The target is the CRISPR system Cms protein Csm2 from Bergeyella zoohelcum.

Target sequence: MSNYNAQKRENFPKGNNAGKSKHNSPKIDFKETYFKTTYQYLNNINEENIELDMIFNAISKFVEIECKSITTTQLRNIYAKIVDCDTVKSLKMLRPNLAYIAAKQKNAKDVVMFLDQLIQDVKDDPKQDVEDNKHLISFKKVMEAIVAYHKFHHNTK

Starting binder sequence: SEREREREEIFLFLMSEVKDEEDLRIVVDILKEFGFTDDEIREYLRRFGKEFGVDLEAYDRVQ

Predicted complex (target, then binder):
Amino acid sequence: MSNYNAQKRENFPKGNNAGKSKHNSPKIDFKETYFKTTYQYLNNINEENIELDMIFNAISKFVEIECKSITTTQLRNIYAKIVDCDTVKSLKMLRPNLAYIAAKQKNAKDVVMFLDQLIQDVKDDPKQDVEDNKHLISFKKVMEAIVAYHKFHHNTK
Amino acid sequence: SEREREREEIFLFLMSEVKDEEDLRIVVDILKEFGFTDDEIREYLRRFGKEFGVDLEAYDRVQ
């Protein structure tokens, strides 16, 4: 069996057949809905002068609409761990911690699982400087924006 | 080895979160999801379990 972070494990929800569909609306795909342009930035696909306003507006909308139940404190605690990462490898080593947070903090689960997806998708380009990997730097800036907009929109301790 | 140090660090970090049997079940599930084998978990518990109040009997109860 491939590792579970392969697309097929993440795309193996029980919602349609497990009897949980009654509790939830159809799950919104945060990546497709809010983060398409941001992924281009994270992957360094675009040249200069990408639409930064589009990225920040989309992150702001994601946080405003989808991040109501997670608290600013919960996000800030996760962000602090991310800031301490010096390499993409050390960032990916946080994934078990995020899994534990998602299991224990139900109000944060959906957002934390999406943050896990973002971390999975950060490229570990062997040609990049390990400690100053541009993908890691871009990811940290996206996380900083998420925390900042959460404080702005929800102002929860 | 470096890989062994990394897995040990993951194990120790997750075990530090365990306060009761439900927490242990969650942590064990996560360890296995991240590729820890039963033999590895037992070996780490033998070495470090007393620090966290987790013995092999508790491990057997949650899997």

All structures and outcomes here are computed rather than measured, with binding predicted from a model's score for the interface.

## Design 1: positions 6, 10 and 17

With alanine in place of the binder's Glu6, glutamate in place of Ile10 and aspartate in place of Glu17, the design is far inferior by the score. No reliable pose emerges. In the starting binder, these first-helix residues supply a salt bridge to target Lys89, packing against Met93 and Pro96, and a backbone hydrogen bond with Tyr100. Removing the bridging charge and placing another against a nonpolar surface are both plausible costs. The starting binder remains the parent sequence.

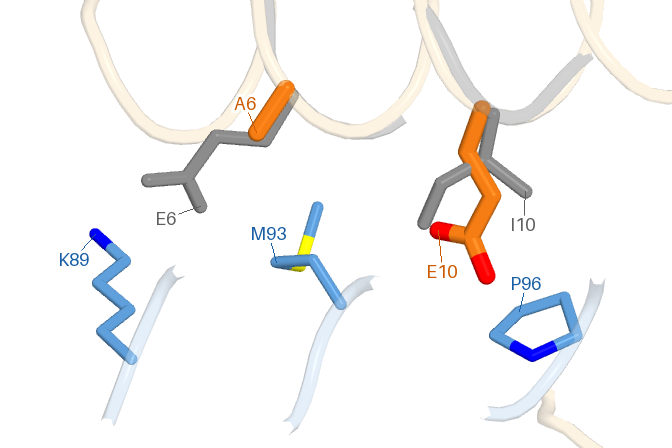
Glu10 and Ala6, overlaid on the earlier pose near Lys89, Met93 and Pro96, with old side chains gray, new ones orange and target residues blue. Here and below, any dashes link polar atoms that lie close in one sampled model; the text goes by what most predictions agree on, which may be fewer bonds.

## Design 2: positions 30 and 48

Valine in place of Ile30 and tyrosine in place of Phe48 give a superior score, and both enter the parent sequence. On the second helix, Val30 keeps isoleucine's contacts with target Pro96, Ala99 and Tyr100, while binder Phe34 now reaches Ala99. The smaller side chain may let the helix settle closer. Position 48 has no stable target contact either way, but its contribution cannot be excluded.

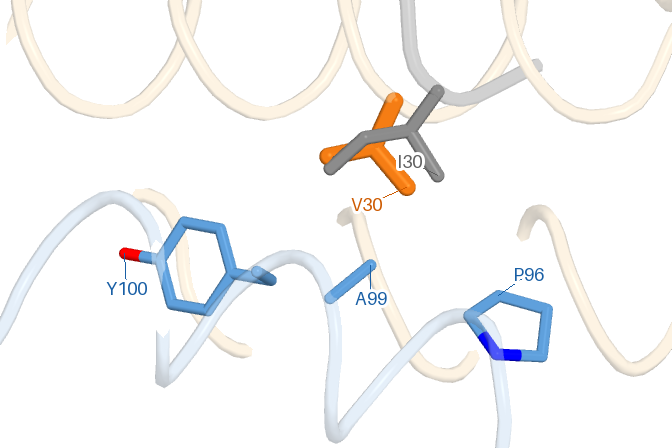
Valine in place of Ile30, beside target Pro96, Ala99 and Tyr100.

## Design 3: positions 6 and 26

Glutamine in place of both Glu6 and Ile26 is far inferior to the parent sequence, which stands. The complex cannot be modelled with confidence. Glutamine lacks the charge that pairs Glu6 with target Lys89, and is probably a poor substitute for Ile26 against Tyr100 and Lys104.

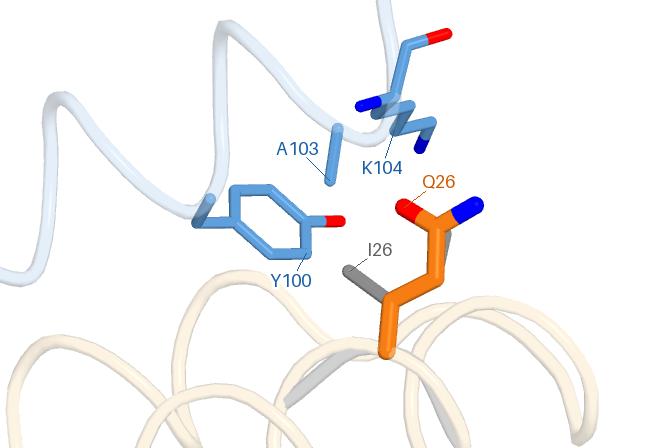
Glutamine in place of Ile26, overlaid on the earlier pose with target Tyr100, Ala103 and Lys104.

## Design 4: position 6

Aspartate in place of Glu6, the sole mutation, is superior by the score and is carried forward. Both acids form a salt bridge with target Lys89 and lie against Met93, so the contacts do not explain the gain. One possibility is that the shorter, less flexible side chain gives up less freedom in making the same bridge.

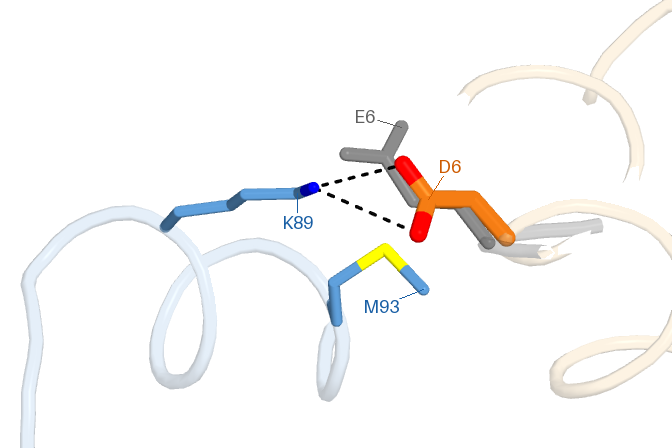
Aspartate in place of Glu6, with target Lys89 and Met93.

## Design 5: positions 6 and 10

The score falls far below that of the parent sequence with asparagine in place of Asp6 and valine in place of Ile10, and neither is kept. Asn6 still touches target Met93 but loses the Lys89 salt bridge, whereas Val10 preserves contact with Met93 and Pro96. Since asparagine is nearly aspartate's shape, the missing charge is a likely cause, although the smaller valine may contribute.

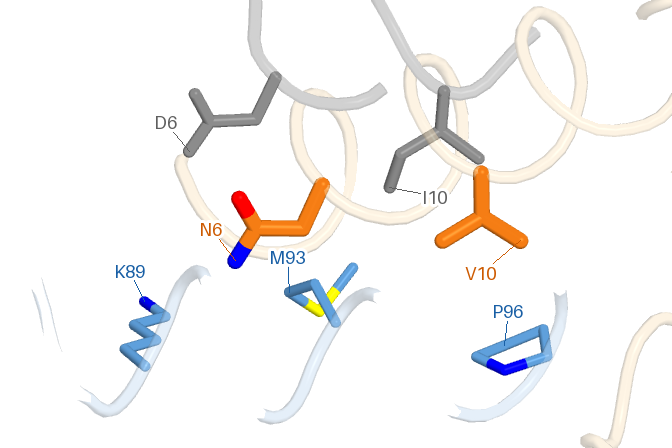
Val10 and Asn6 in place of isoleucine and aspartate, with target Lys89, Met93 and Pro96.

## Design 6: positions 13 and 33

Glutamine in place of Phe13, with arginine in place of Glu33, proves superior and becomes the parent sequence. Phe13 rests on target Asn97, while Gln13 only grazes Met93, Leu94 and Asn97. Arg33 brushes Ala99, where glutamate had no lasting contact. Elsewhere, binder Glu17 gains a salt bridge to target Lys81, Leu14 reaches Asn97, and Glu9 meets Met93 as Ile10 leaves it. Removing the bulky ring may let the first helix reseat, though the two mutations are not separated here.

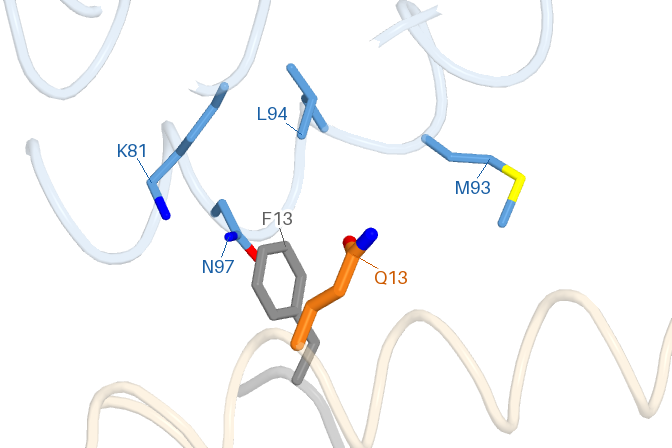
Glutamine in place of Phe13, among target Lys81, Met93, Leu94 and Asn97.

## Design 7: positions 6 and 34

A design with glutamate in place of Asp6 and leucine in place of Phe34 is far inferior, and is discarded. Glu6 keeps the contacts of aspartate, but where Phe34 spans target Arg95, Pro96 and Ala99, leucine reaches only Pro96. Binder Val30 also loses Pro96 and Tyr100, and Leu14 loses Asn97, although Ile10 regains Met93. The broad ring seems to help seat the second helix, while the return to glutamate probably adds a cost.

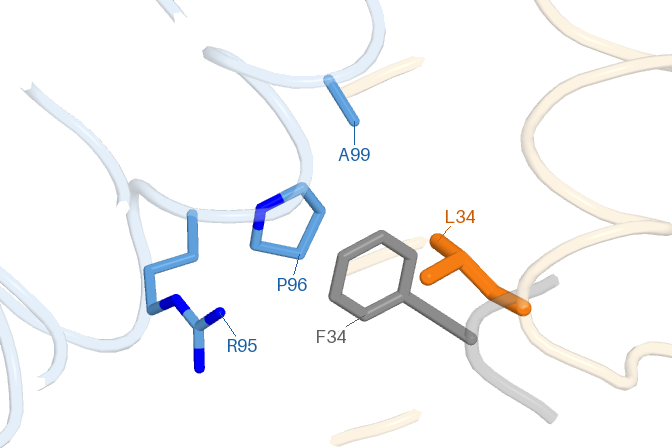
Leucine in place of Phe34, with target Arg95, Pro96 and Ala99.

## Design 8: positions 14 and 34

Lysine in place of Leu14 and tyrosine in place of Phe34 leave the design far inferior by the score, so the parent sequence is unchanged. No dependable pose is found. Leu14 ordinarily lies against target Pro96, Asn97 and Tyr100, where lysine would risk burying a charge. Tyrosine adds a hydroxyl that may not fit beside Arg95, Pro96 and Ala99. Either could be responsible.

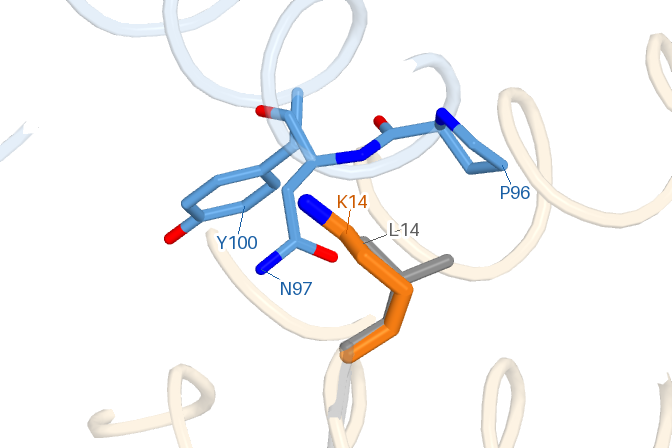
Lysine in place of Leu14, overlaid on the earlier pose with target Pro96, Asn97 and Tyr100.

## Design 9: positions 17, 30 and 33

The combination of glutamine in place of Glu17, isoleucine in place of Val30 and glutamate in place of Arg33 scores as inferior and is not retained. Gln17 holds target Tyr100 but loses the Lys81 salt bridge. Ile30 keeps valine's partners, and position 33 trades a faint contact with Ala99 for one with Tyr4. Binder Phe34 loses Ala99, reversing its gain in design 2, which suggests that isoleucine holds the helix slightly further out. Other contacts shift in both directions, so no single cause is established.

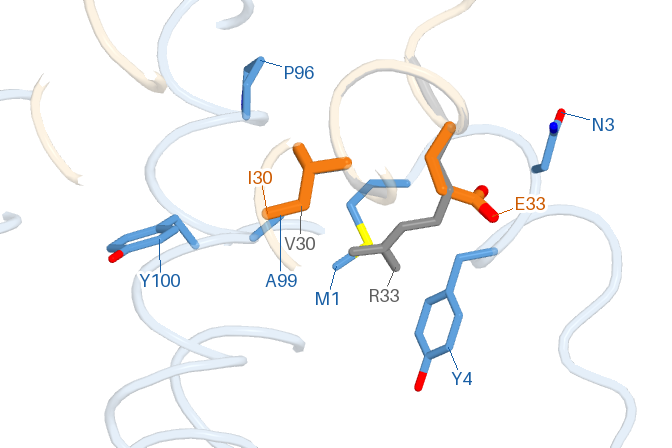
Ile30 and Glu33, with the old binder overlaid on the new pose, near target Met1, Asn3, Tyr4, Pro96, Ala99 and Tyr100.

## Design 10: positions 6 and 33

Glutamate in place of both Asp6 and Arg33 is inferior by the score, and the parent sequence stays. The bridge to target Lys89 and contact with Met93 persist, position 33 loses its light touch on Ala99, and binder Ile10 regains Met93. These small changes explain little, but the result agrees with the preference for aspartate in design 4.

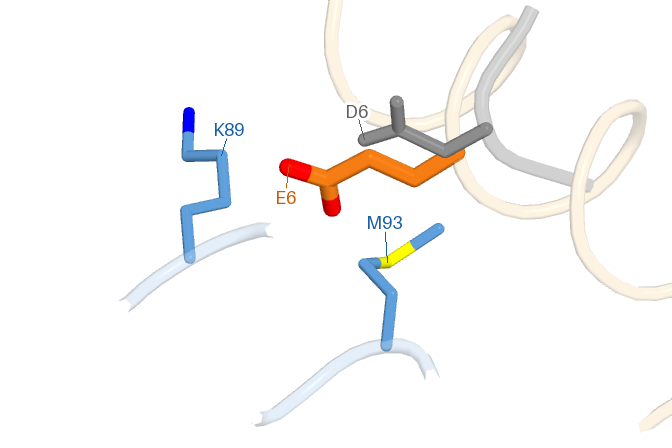
Glutamate in place of Asp6, with target Lys89 and Met93.

## Design 11: positions 2 and 34

With phenylalanine in place of Glu2 and isoleucine in place of Phe34, the score is inferior and both mutations are dropped. Phe2 makes no stable contact, forfeiting Glu2's salt bridge to target Lys89. Ile34, like leucine, retains only Pro96, and binder Val30 again loses that residue even as Ile10 picks up Met93. An aliphatic side chain apparently covers less of this patch than the ring, though the lost charge may also matter.

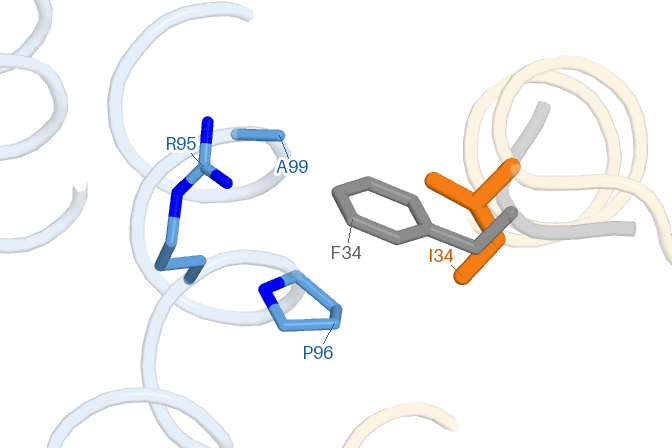
Isoleucine in place of Phe34, with target Arg95, Pro96 and Ala99.

## Design 12: positions 10 and 27

Valine in place of Ile10 and glycine in place of Val27 yield a far inferior design, which is set aside. Val10 keeps target Pro96 and adds Met93, but Gly27 scarcely meets Tyr100, against which valine was seated. Binder Leu14 loses Pro96 and Asn97 and Glu9 loses Met93, while Glu17 gains a backbone hydrogen bond with Lys104. Glycine removes packing and tends to destabilize helices, making it a likely culprit, yet Val10 also appears in the far inferior design 5.

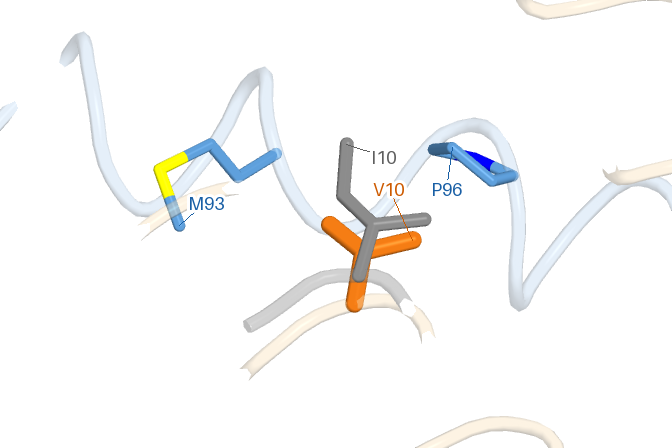
Valine in place of Ile10, with target Met93 and Pro96.

## Design 13: positions 17, 36 and 63

Leucine in place of both Glu17 and Phe36, with arginine in place of Gln63, is about level by the score and does not displace the parent sequence. Leu17 still lies against target Tyr100, without the backbone hydrogen bond or the Lys81 salt bridge. Loop positions 36 and 63 make no stable target contact before or after. The polar contacts at position 17 thus seem dispensable here, perhaps because nonpolar packing compensates.

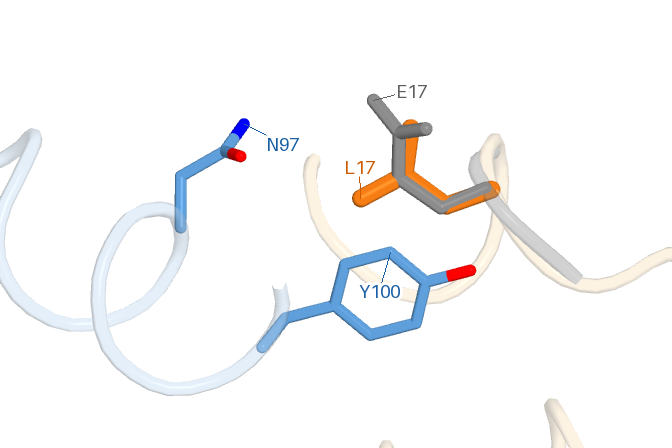
Leucine in place of Glu17, with the old binder overlaid on the new pose, beside target Asn97 and Tyr100.

## Design 14: positions 14 and 17

The parent sequence remains superior to a design with methionine in place of Leu14 and glutamine in place of Glu17. Met14 retains target Pro96, Asn97 and Tyr100. Gln17 keeps its Tyr100 contacts but loses Lys81, and binder Gln13 gains a hydrogen bond to Asn97. Given design 13, the lost bridge is an incomplete explanation. Glutamine may offer neither glutamate's charge nor leucine's nonpolar surface, and methionine's flexibility could also be a cost.

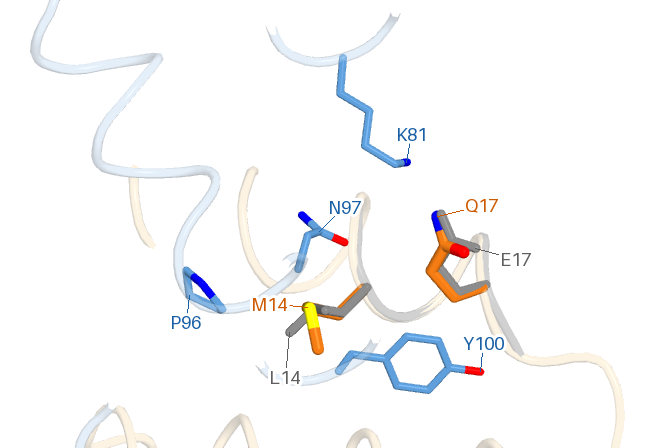
Met14 and Gln17, with the old binder overlaid on the new pose, near target Lys81, Pro96, Asn97 and Tyr100.

## Design 15: positions 9 and 30

Leucine in place of Glu9, together with phenylalanine in place of Val30, is far inferior by the score and is rejected. No convincing pose results. Leucine seems chemically compatible with target Met93, which Glu9 touches. Crowding by Phe30 is the likelier problem, since its ring must enter the space valine occupies against Pro96, Ala99 and Tyr100.

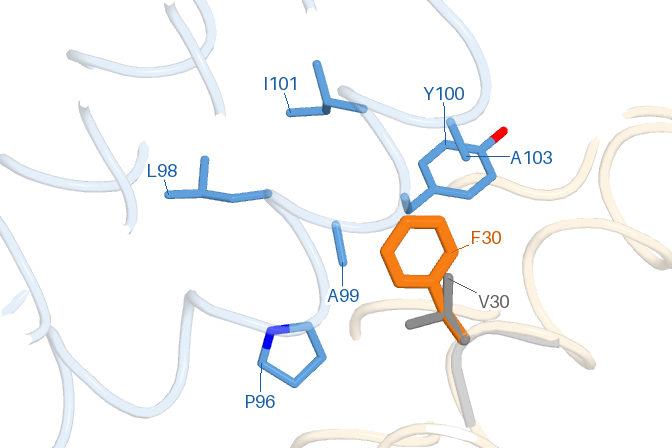
Phenylalanine in place of Val30, overlaid on the earlier pose with target Pro96, Leu98, Ala99, Tyr100, Ile101 and Ala103.

## Design 16: positions 9, 16 and 56

Glutamine in place of Glu9, proline in place of Ser16 and valine in place of Leu56 produce a superior score, and all are adopted. Gln9 stays against target Met93, while positions 16 and 56, on the first and fourth helices, have no stable target contact before or after. Binder Gln13 now hydrogen bonds to the Met93 backbone and to Asn97, including through a backbone group. Proline may bend the first helix enough to align these bonds, but no mutation can be credited alone.

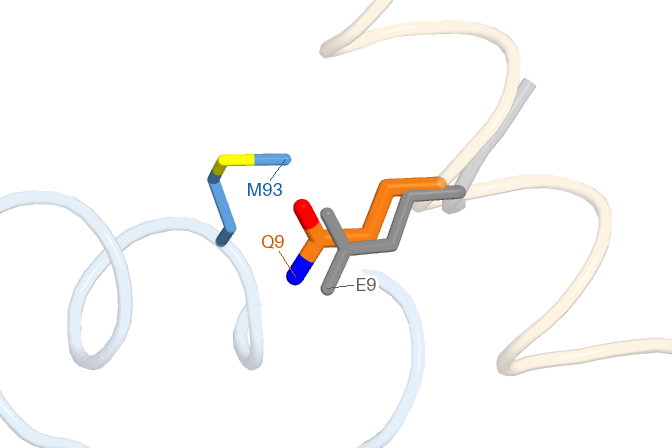
Glutamine in place of Glu9, with target Met93.

## The resulting binder

Design 16 is the best overall, far superior to the starting binder by the score and with a confidently predicted interface.

Final sequence: SERERDREQIFLQLMPEVKDEEDLRIVVDVLKRFGFTDDEIREYLRRYGKEFGVDVEAYDRVQ

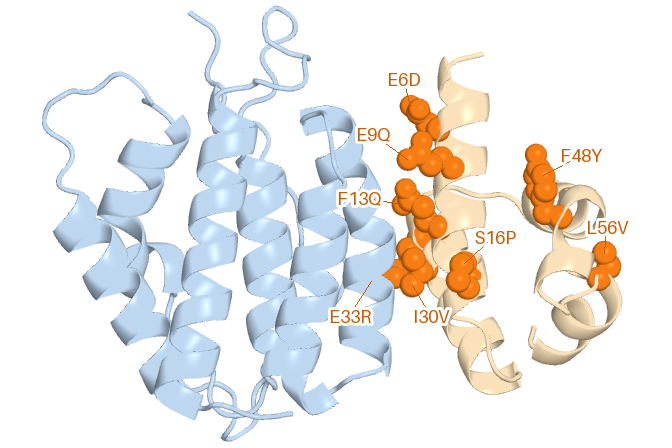
The final complex, with the target pale blue, the binder pale orange and side chains that differ from the start as orange spheres.

## What the predictions favor

The predictions favor a binder whose first two helices cover the target's helical surface from Met93 to Tyr100 with nonpolar side chains, flanked by acids facing lysines. Binder Ile10 and Leu14 meet Pro96, Ile26 and Val27 meet Tyr100, and the compact Val30 touches both. Phenylalanine at position 34 spans Arg95, Pro96 and Ala99 more fully than leucine or isoleucine.

At the edges, binder Glu2 and Asp6 pair with target Lys89, and Asp23 with Lys104. The preference for aspartate over glutamate at position 6 is the only one shown in isolation. Glutamine at position 13 can hydrogen bond with Met93 and Asn97. Position 17 lies against Tyr100 and accepts glutamate, which also reaches Lys81, or apparently leucine.

Although these changes are tested only in combination, the predictions argue against a neutral residue at position 6, charged or polar residues at 10, 14 and 26, valine at 10, glutamine or aspartate at 17, glycine at 27, a bulky ring at 30, and replacing the phenylalanine at 34.